The starting design is a 76-residue helical minibinder, modelled against a bacterial PIN domain-containing protein. Every structure and effect described here is a prediction, and none rests on a binding measurement.

Target sequence: MTRALLLDTHVLLWALTQPEKLTARARLLLADRKVDLFVSAASAWEIATKHRIGKLPGVERIMSDFEQHVDRLGAHTLSITPAHALAAGQLDWHHRDPFDRVLAAQAQLEQLPFMTADPVFGERRPHSGSSLSVVTRSASPRFIGDVGARR

Starting binder sequence: MTKEEKLEEKFMDMHIDNVIKALRRGVDPIPLTEKYQELKANSKTVEEAIAGYKAFLKEFDKKADAEVKAREAANQ

Here is the predicted structure of the unmutated complex.
């Protein structure tokens, strides 16, 4: 059965430069040609922003050729729509990182499983949608929303 | 931009390209990253690091090609 995955920003960066930080399961999913991979414009925005403010060194080559790297990884770029942005702003979620909020909103609205190592995505999901979290180092609960209620 | 800056960009690009290639082929990319970090930490110049990485890649690619060929034969 064909699957699709939205990559969080750190998973993307690890896939490009530090694959030892990915679990073997994550690497198998990234290699599987039957899985449609998506990379959000929010990740490009996050990388550029965090690099500028000194929180993400060593990404200059990733920024310079971002779409080329995404394409070579076999992934599609996912645009941010007004619906994504509105949903991100409205998430009932204590997490304030705007990039993470857009990624979570896109995963929910596009019904894309979300590949992340960040436990914040696995602990509590605002307005639950069916999303699969892939944790690369530490176990976090799979997103509760693979059975979560839409109310 | 300086000559050394261009060489550093080349070294990083080589690493990124080869990690992606290994991932897409289902080949374990970890040895690529380990060698890249070793060369960054231990080489006296970027030119030396690039030369070391190219030498490593010849052997890595040979093993990777054999692994992929064997997998394809087993899968028909």
């Amino acid at each position: 059965m064909t699957r699709a995955l939205l990559l969080d920003t750190h998973v993307l960066l690890w896939a490009l430069t530090q694959p030892e930080k990915l679990t073997a399961r994550a690497r198998l999913l990234l290699a599987d040609r039957k899985v449609d991979l998506f990379v959000s414009a929010a990740s490009a925005w996050e990388i550029a922003t965090k690099h500028r403010i000194g929180k993400l060194p060593g990404v200059e080559r990733i920024m310079s050729d971002f779409e080329q790297h995404v394409d070579r990884l076999g992934a599609h770029t996912l645009s941010i729509t007004p619906a994504h942005a509105l949903a991100a702003g409205q998430l009932d979620w204590h997490h304030r990182d705007p990039f993470d909020r857009v990624l979570a909103a896109q995963a929910q609205l596009e019904q894309l499983p979300f590949m992340t190592a960040d436990p914040v995505f696995g602990e509590r999901r605002p307005h639950s949608g069916s999303s699969l979290s892939v944790v690369t180092r530490s176990a976090s609960p799979r997103f509760i929303g693979d059975v979560g209620a839409r109310r | 931009m300086t000559k050394e800056e261009k060489l550093e960009e080349k070294f990083m690009d080589m690493h990124i390209d080869n990690v992606i290639k290994a991932l897409r082929r289902g080949v374990d990319p970890i040895p690529l990253t380990e060698k890249y970090q070793e060369l960054k930490a231990n080489s006296k110049t970027v030119e030396e690091a690039i030369a070391g990485y190219k030498a490593f890649l010849k052997e890595f690619d040979k093993k990777a090609d054999a692994e992929v060929k064997a997998r394809e034969a087993a899968n028909q």

The binder lays helix 1 along a mostly helical face of the target. Binder E9 and D13 form salt bridges with target R61, and binder D17 with target R72. Binder M12, H15, I16, V19, I20 and L23 pack against a stretch that includes target A15, L16, T17, P19 and H69, while binder R24 reaches target L73. Beyond a short loop, binder P29 and I30 open helix 2 beside target P19, E20 and R27. Each candidate below carries substitutions in the binder and is compared with the incumbent, the best design up to that point.

## Candidate 1

Q: What happens with D28G in the loop and T33F in helix 2?

A: The candidate scores far below the starting design. Binder D28 only grazes target R27, and binder T33 lightly brushes target T17, P19 and E20, yet replacing them leaves no reliable model of the complex. A more flexible loop or a crowding ring could be responsible.

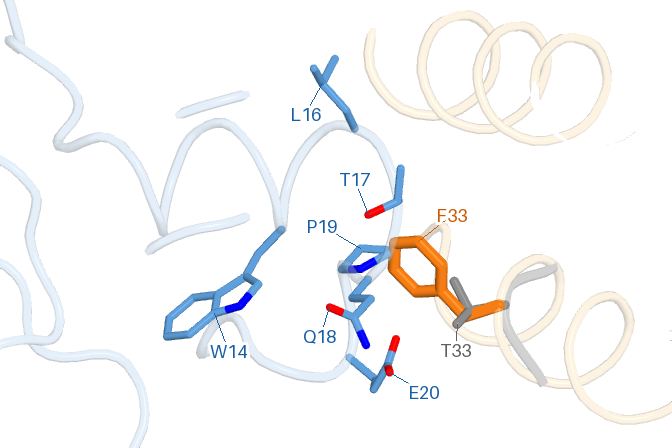
T33F, overlaid on the earlier design's pose near target T17, P19 and E20, with the old side chain gray, the new one orange and target residues blue. Only one of the repeated predictions is pictured each time, with dashes for its possible hydrogen bonds; the text goes by what most predictions agree on, which may be fewer bonds.

## Candidate 2

Q: How does H15F in helix 1 fare together with P29M in helix 2?

A: Computed binding goes down sharply. Binder H15 hydrogen-bonds to the backbone of target T17, and binder P29 rests on target P19 and R27. Phenylalanine cannot make that bond and methionine lacks proline's rigidity, but the new binder cannot be placed with confidence, and neither substitution can be singled out.

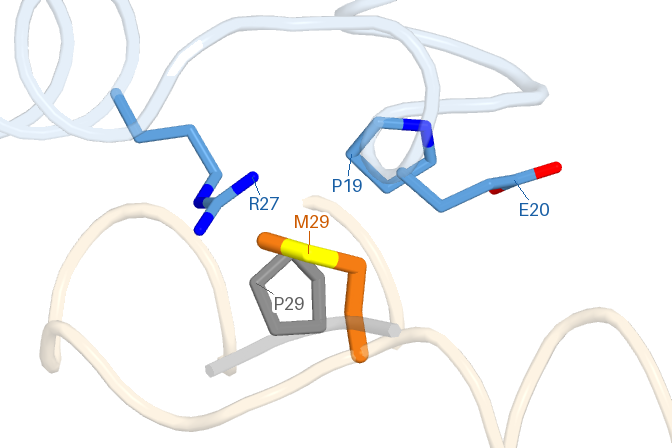
P29M beside target P19, E20 and R27.

## Candidate 3

Q: What follows from M12I and L23S, both in helix 1?

A: A large predicted loss. Binder I12 keeps methionine's contact with target R61 but misses target T17. Binder L23 lies against target A15 and R27, whereas the small, polar serine merely skims target A31. Both substitutions reduce packing, so either may contribute.

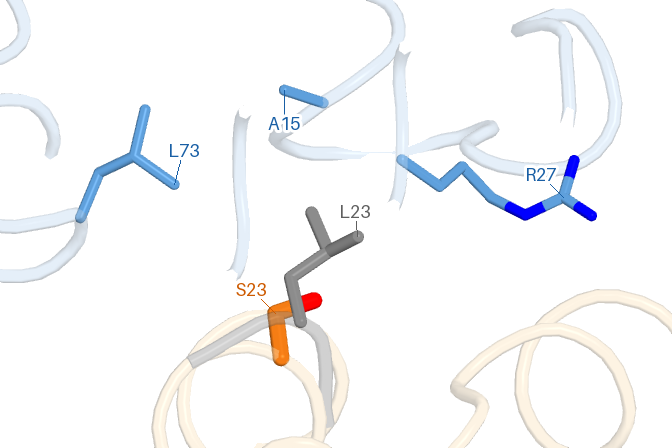
L23S with target A15, R27 and L73.

## Candidate 4

Q: What if helix 1 takes H15L and L23Y?

A: This pair scores far above the starting design and becomes the incumbent. Binder Y23 trades leucine's contact with target R27 for packing on target L30, A31 and L73, stays against target A15, and hydrogen-bonds to that residue's backbone. Binder L15 gives up histidine's bond to target T17 and hardly meets it, while binder T33 gains a hydrogen bond to target E20. Tyrosine's broad ring and polar tip seem well suited to the site, though the credit here belongs to the pair.

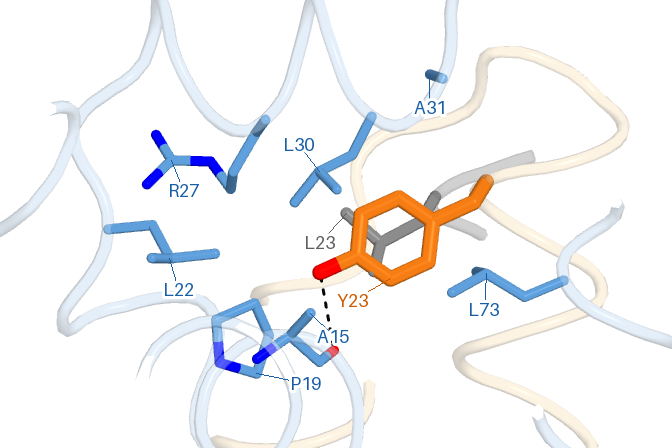
L23Y among target A15, L30, A31 and L73.

## Candidate 5

Q: Does D28E, in the loop, make a difference?

A: Computed binding goes up, a plain gain. Where aspartate only grazes target R27, binder E28 lies against it and forms a salt bridge. The extra methylene probably brings the same negative charge within reach. The incumbent now carries H15L, L23Y and D28E.

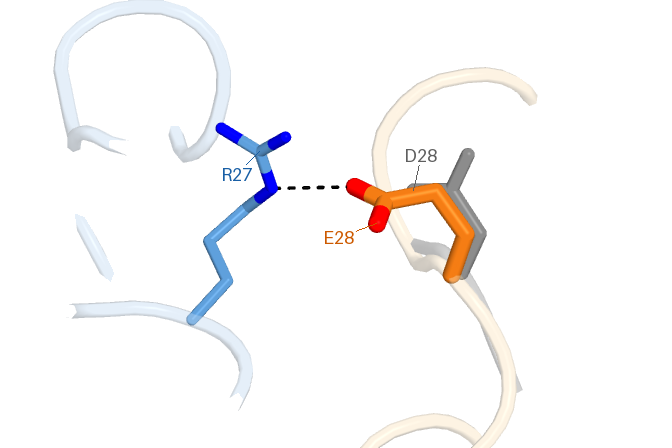
D28E next to target R27.

## Candidate 6

Q: How do I16N in helix 1 and G26Y in the loop compare with the incumbent?

A: They score far below it. Binder I16 sits against target T17 and H69, and binder G26 just reaches target A31. The candidate has no dependable docked arrangement. Asparagine may disrupt nonpolar packing, or the loop may need glycine's flexibility and small size.

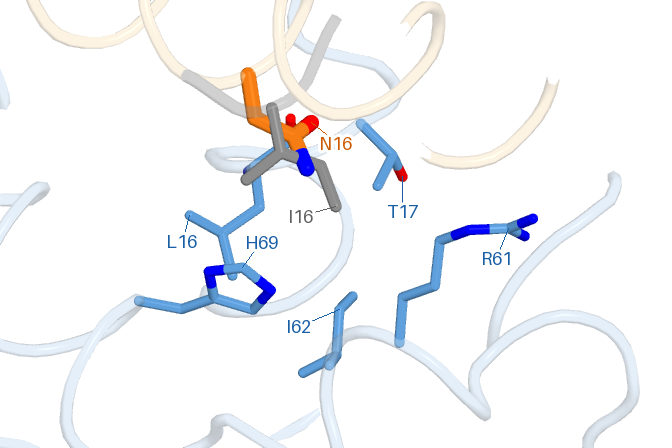
I16N near target L16, T17 and H69.

## Candidate 7

Q: What does Y23L do, restoring the original residue in helix 1?

A: The reversal is computed to be strongly unfavorable. Leucine packs against target A15, P19, R27 and L30, but tyrosine's backbone hydrogen bond and its reach to target A31 and L73 disappear. Binder E28 also loses its salt bridge with target R27. Since binder L15 stays in place, this candidate isolates the value of Y23 in the incumbent.

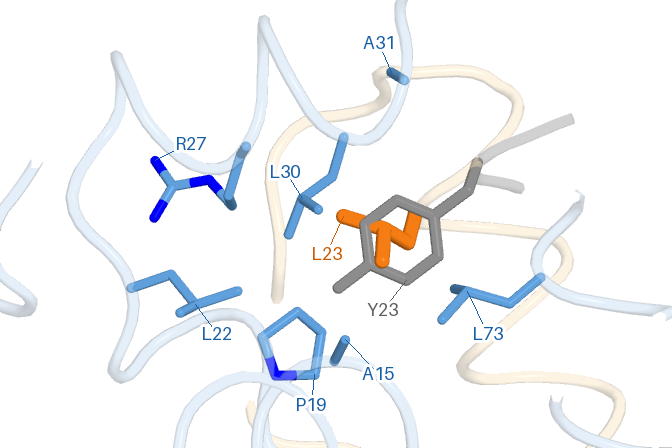
Y23L surrounded by target A15, P19, R27, L30, A31 and L73.

## Candidate 8

Q: What comes of E9F, early in helix 1?

A: Computed binding falls a long way. Binder F9 packs on target E60 and R61, but the glutamate's salt bridge with target R61 is gone. Farther along, binder I20 loses touch with target H69. At this charged spot, an aromatic surface appears to be a poor substitute for a complementary charge.

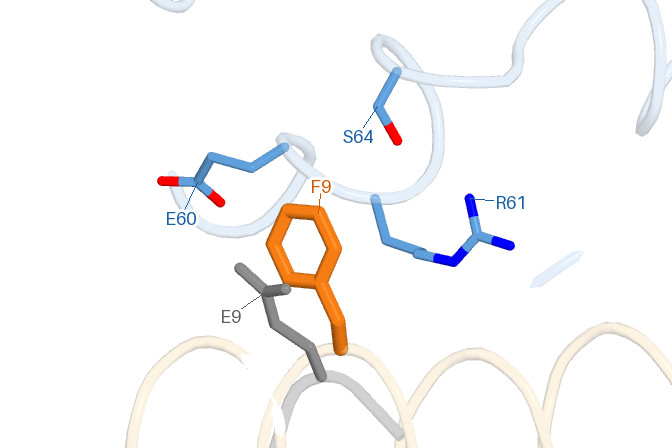
E9F alongside target E60, R61 and S64.

## Candidate 9

Q: How does the binder respond to I30E in helix 2?

A: With a large predicted loss. In the incumbent, binder I30 lies across target P19, E20 and R27. Glutamate adds a salt bridge with target R27 but leaves target P19, and binder E28 stops packing on that arginine. The new bridge may not repay the lost nonpolar contact and an acid placed beside target E20.

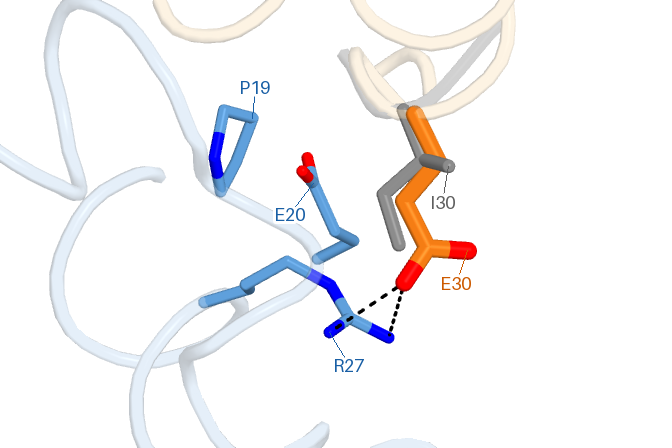
I30E facing target P19, E20 and R27.

## Candidate 10

Q: What is the effect of P29F, at the start of helix 2?

A: It scores far below the incumbent. Proline fits against target P19 and R27, whereas the phenylalanine version yields no trustworthy complex. Proline is compact and suits the first turn of a helix, so its shape and backbone restraint may both matter.

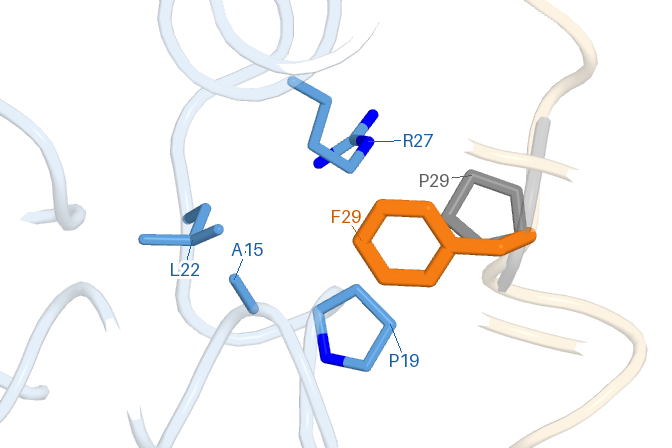
P29F, overlaid on the earlier design's pose near target P19, L22 and R27.

## Candidate 11

Q: Where does D17E in helix 1, combined with P29Q in helix 2, lead?

A: To a steep drop in computed binding. Binder E17 still touches target R72 but lacks aspartate's salt bridge, so lengthening an acid does not always improve its pairing. Binder Q29 keeps target P19 and loses target R27, and binder E28 no longer packs on that arginine. Either substitution could account for the drop.

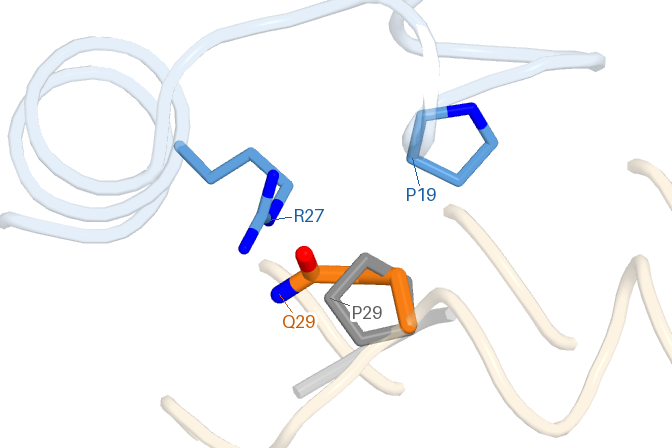
P29Q with target P19 and R27.

## Candidate 12

Q: And what about P29Y?

A: It is computed to be highly unfavorable. Proline's packing on target P19 and R27 gives way to a complex too uncertain to interpret. The hydroxyl does not rescue an aromatic ring here, which fits a preference for proline's particular geometry.

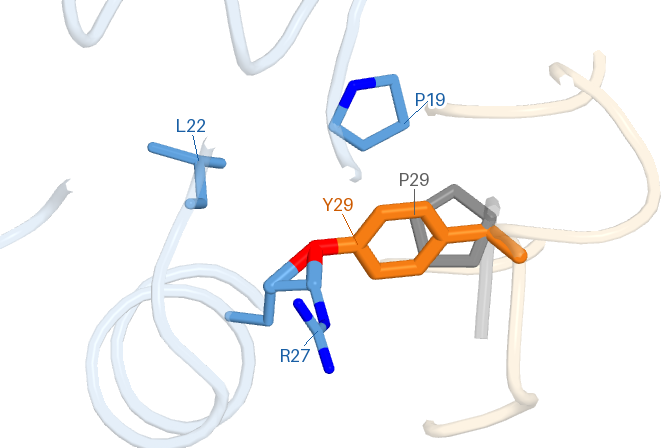
P29Y close to target P19, L22 and R27.

## Candidate 13

Q: How does D13T in helix 1 do when paired with P29A?

A: The pair scores well below the incumbent, a large loss. Binder T13 escapes aspartate's like-charge encounter with target D65, but exchanges the salt bridge with target R61 for a hydrogen bond. Binder A29 holds target P19 without reaching target R27, and binder Y23 slips off target L30. A small residue at position 29 does not preserve proline's contacts, though its share of the loss is unknown.

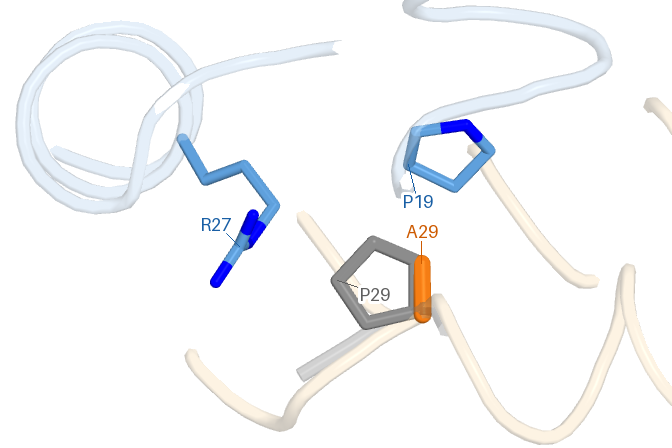
P29A opposite target P19 and R27.

## Candidate 14

Q: What results from Y23M in helix 1 with Q37R in helix 2?

A: A large predicted loss. Binder R37 turns glutamine's hydrogen bond with target E20 into a salt bridge. Binder M23, however, packs only on target R27 and L30, giving up target A15, A31 and L73 along with the backbone hydrogen bond. Given the Y23L result, removing tyrosine is the likelier cause, but Q37R is not tested alone.

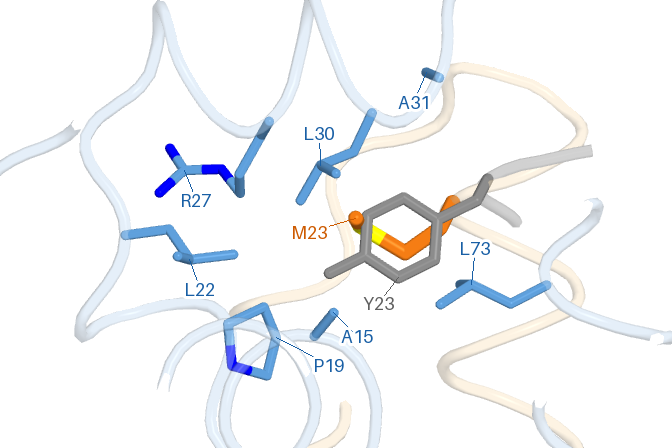
Y23M amid target A15, R27, L30, A31 and L73.

## Candidate 15

Q: What happens when E28R reverses the charge at this loop position?

A: Computed binding goes down heavily. Glutamate's salt bridge and packing with target R27 vanish, and binder R28 finds no lasting partner. Binder P29 also leaves target R27, and binder R24 leaves target L73. Repulsion between the arginines plausibly adds to the cost of the missing bridge.

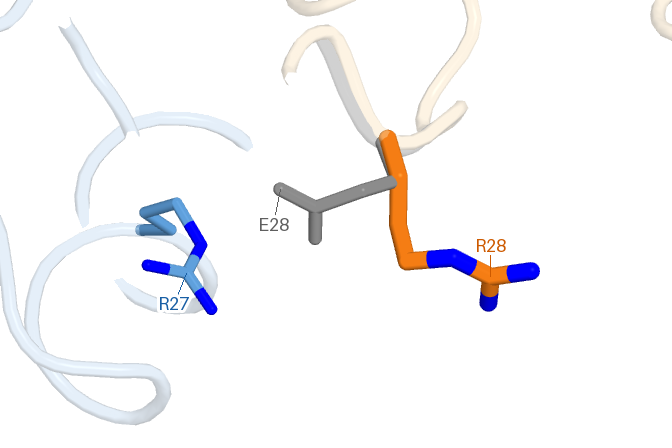
E28R near target R27.

## Candidate 16

Q: How does I30Y in helix 2 compare?

A: It scores far below the incumbent. Tyrosine meets target P19, E20 and R27, just as isoleucine does, so the contacts do not explain the result.

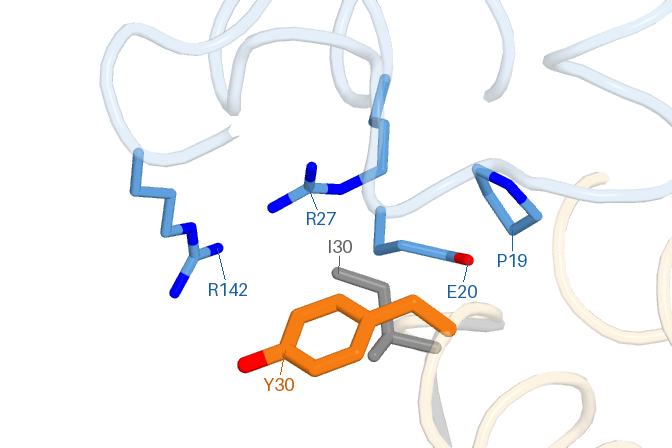
I30Y with target P19, E20, R27 and R142.

## Candidate 17

Q: What does E28A do in the loop?

A: It brings a large predicted loss. Alanine is too short to keep glutamate's packing on target R27 and has no charge for the salt bridge. Because it introduces no repulsion, the result suggests that the glutamate's interaction is valuable in itself.

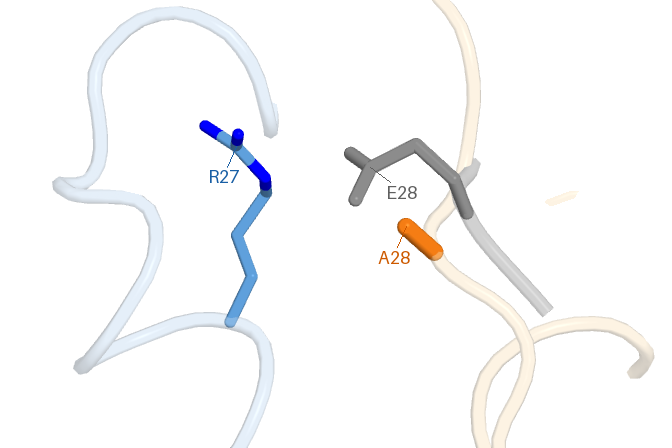
E28A across from target R27.

## Candidate 18

Q: What is the outcome of D17H in helix 1 with I30S in helix 2?

A: The combination is computed to be very unfavorable. It removes the acid paired with target R72 and the nonpolar side chain covering target P19, E20 and R27. No convincing bound arrangement emerges, and the contributions cannot be separated.

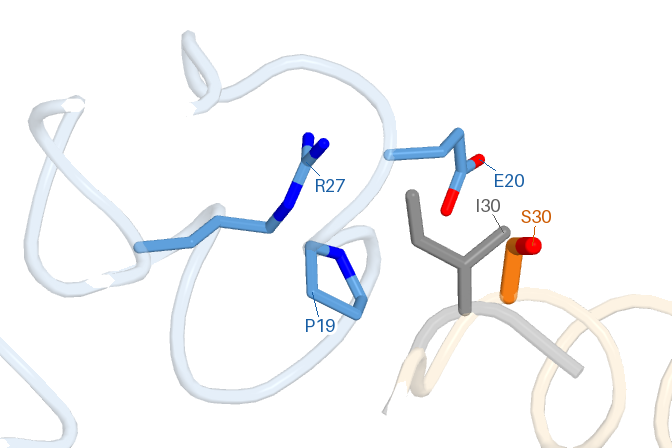
I30S beside target P19, E20 and R27.

## Candidate 19

Q: How does R24K, at the end of helix 1, turn out?

A: It scores below the incumbent, a plain loss. Binder K24 keeps the hydrogen bond from its backbone to target R33 and avoids arginine's like-charge approach to that residue. It loses both the packing on target L73 and the hydrogen bond to that leucine's backbone. Arginine's longer reach and flat, bond-donating tip probably matter more than charge alone.

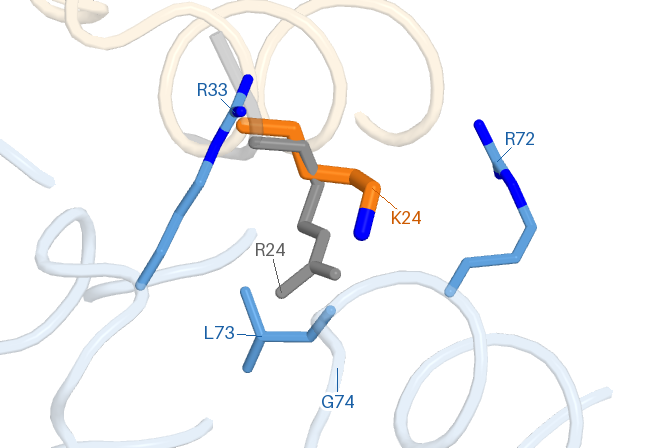
R24K near target R33, R72, L73 and G74.

## What this target wants

The best design overall is candidate 5, which carries H15L, L23Y and D28E and scores far above the start, with a confidently modelled interface.

Final binder sequence: MTKEEKLEEKFMDMLIDNVIKAYRRGVEPIPLTEKYQELKANSKTVEEAIAGYKAFLKEFDKKADAEVKAREAANQ

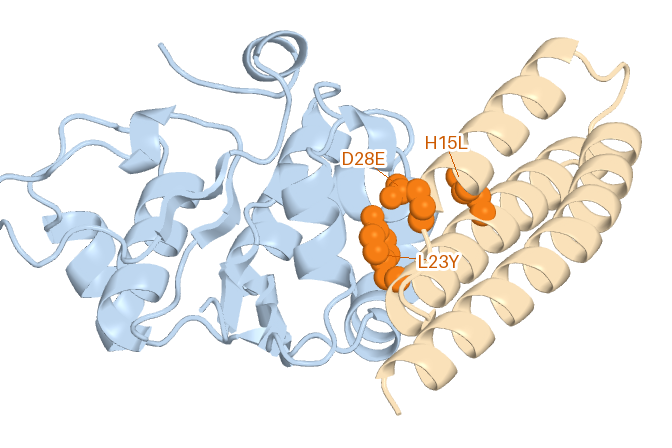
The final complex, with the target pale blue, the binder pale orange and the side chains that differ from the start as orange spheres.

The predictions favor tyrosine at binder position 23, packed among target A15, L30, A31 and L73 and hydrogen-bonded to the backbone of target A15. They favor glutamate at binder position 28, long enough to pair with target R27, and an acid at binder position 9 for target R61. At binder position 24, arginine is preferred to lysine against target L73. Helix 2 does best starting with binder P29 and I30, compact nonpolar residues that cover target P19 and R27.

The evidence is less direct elsewhere. Binder D13 and D17 pair with target R61 and R72, and binder M12 and I16 supply packing, but each is changed only alongside another residue. Binder V19 and I20, which lie on target L16, are never varied, and no separate benefit is established for binder L15.

The predictions argue against aromatic rings at binder positions 9, 29 and 30, an acid at 30, a neutral stub or positive charge at 28, and replacing the tyrosine at 23. New salt bridges do not reliably make up for lost packing, and the favored side chains are those that match this surface in reach and shape as well as in charge.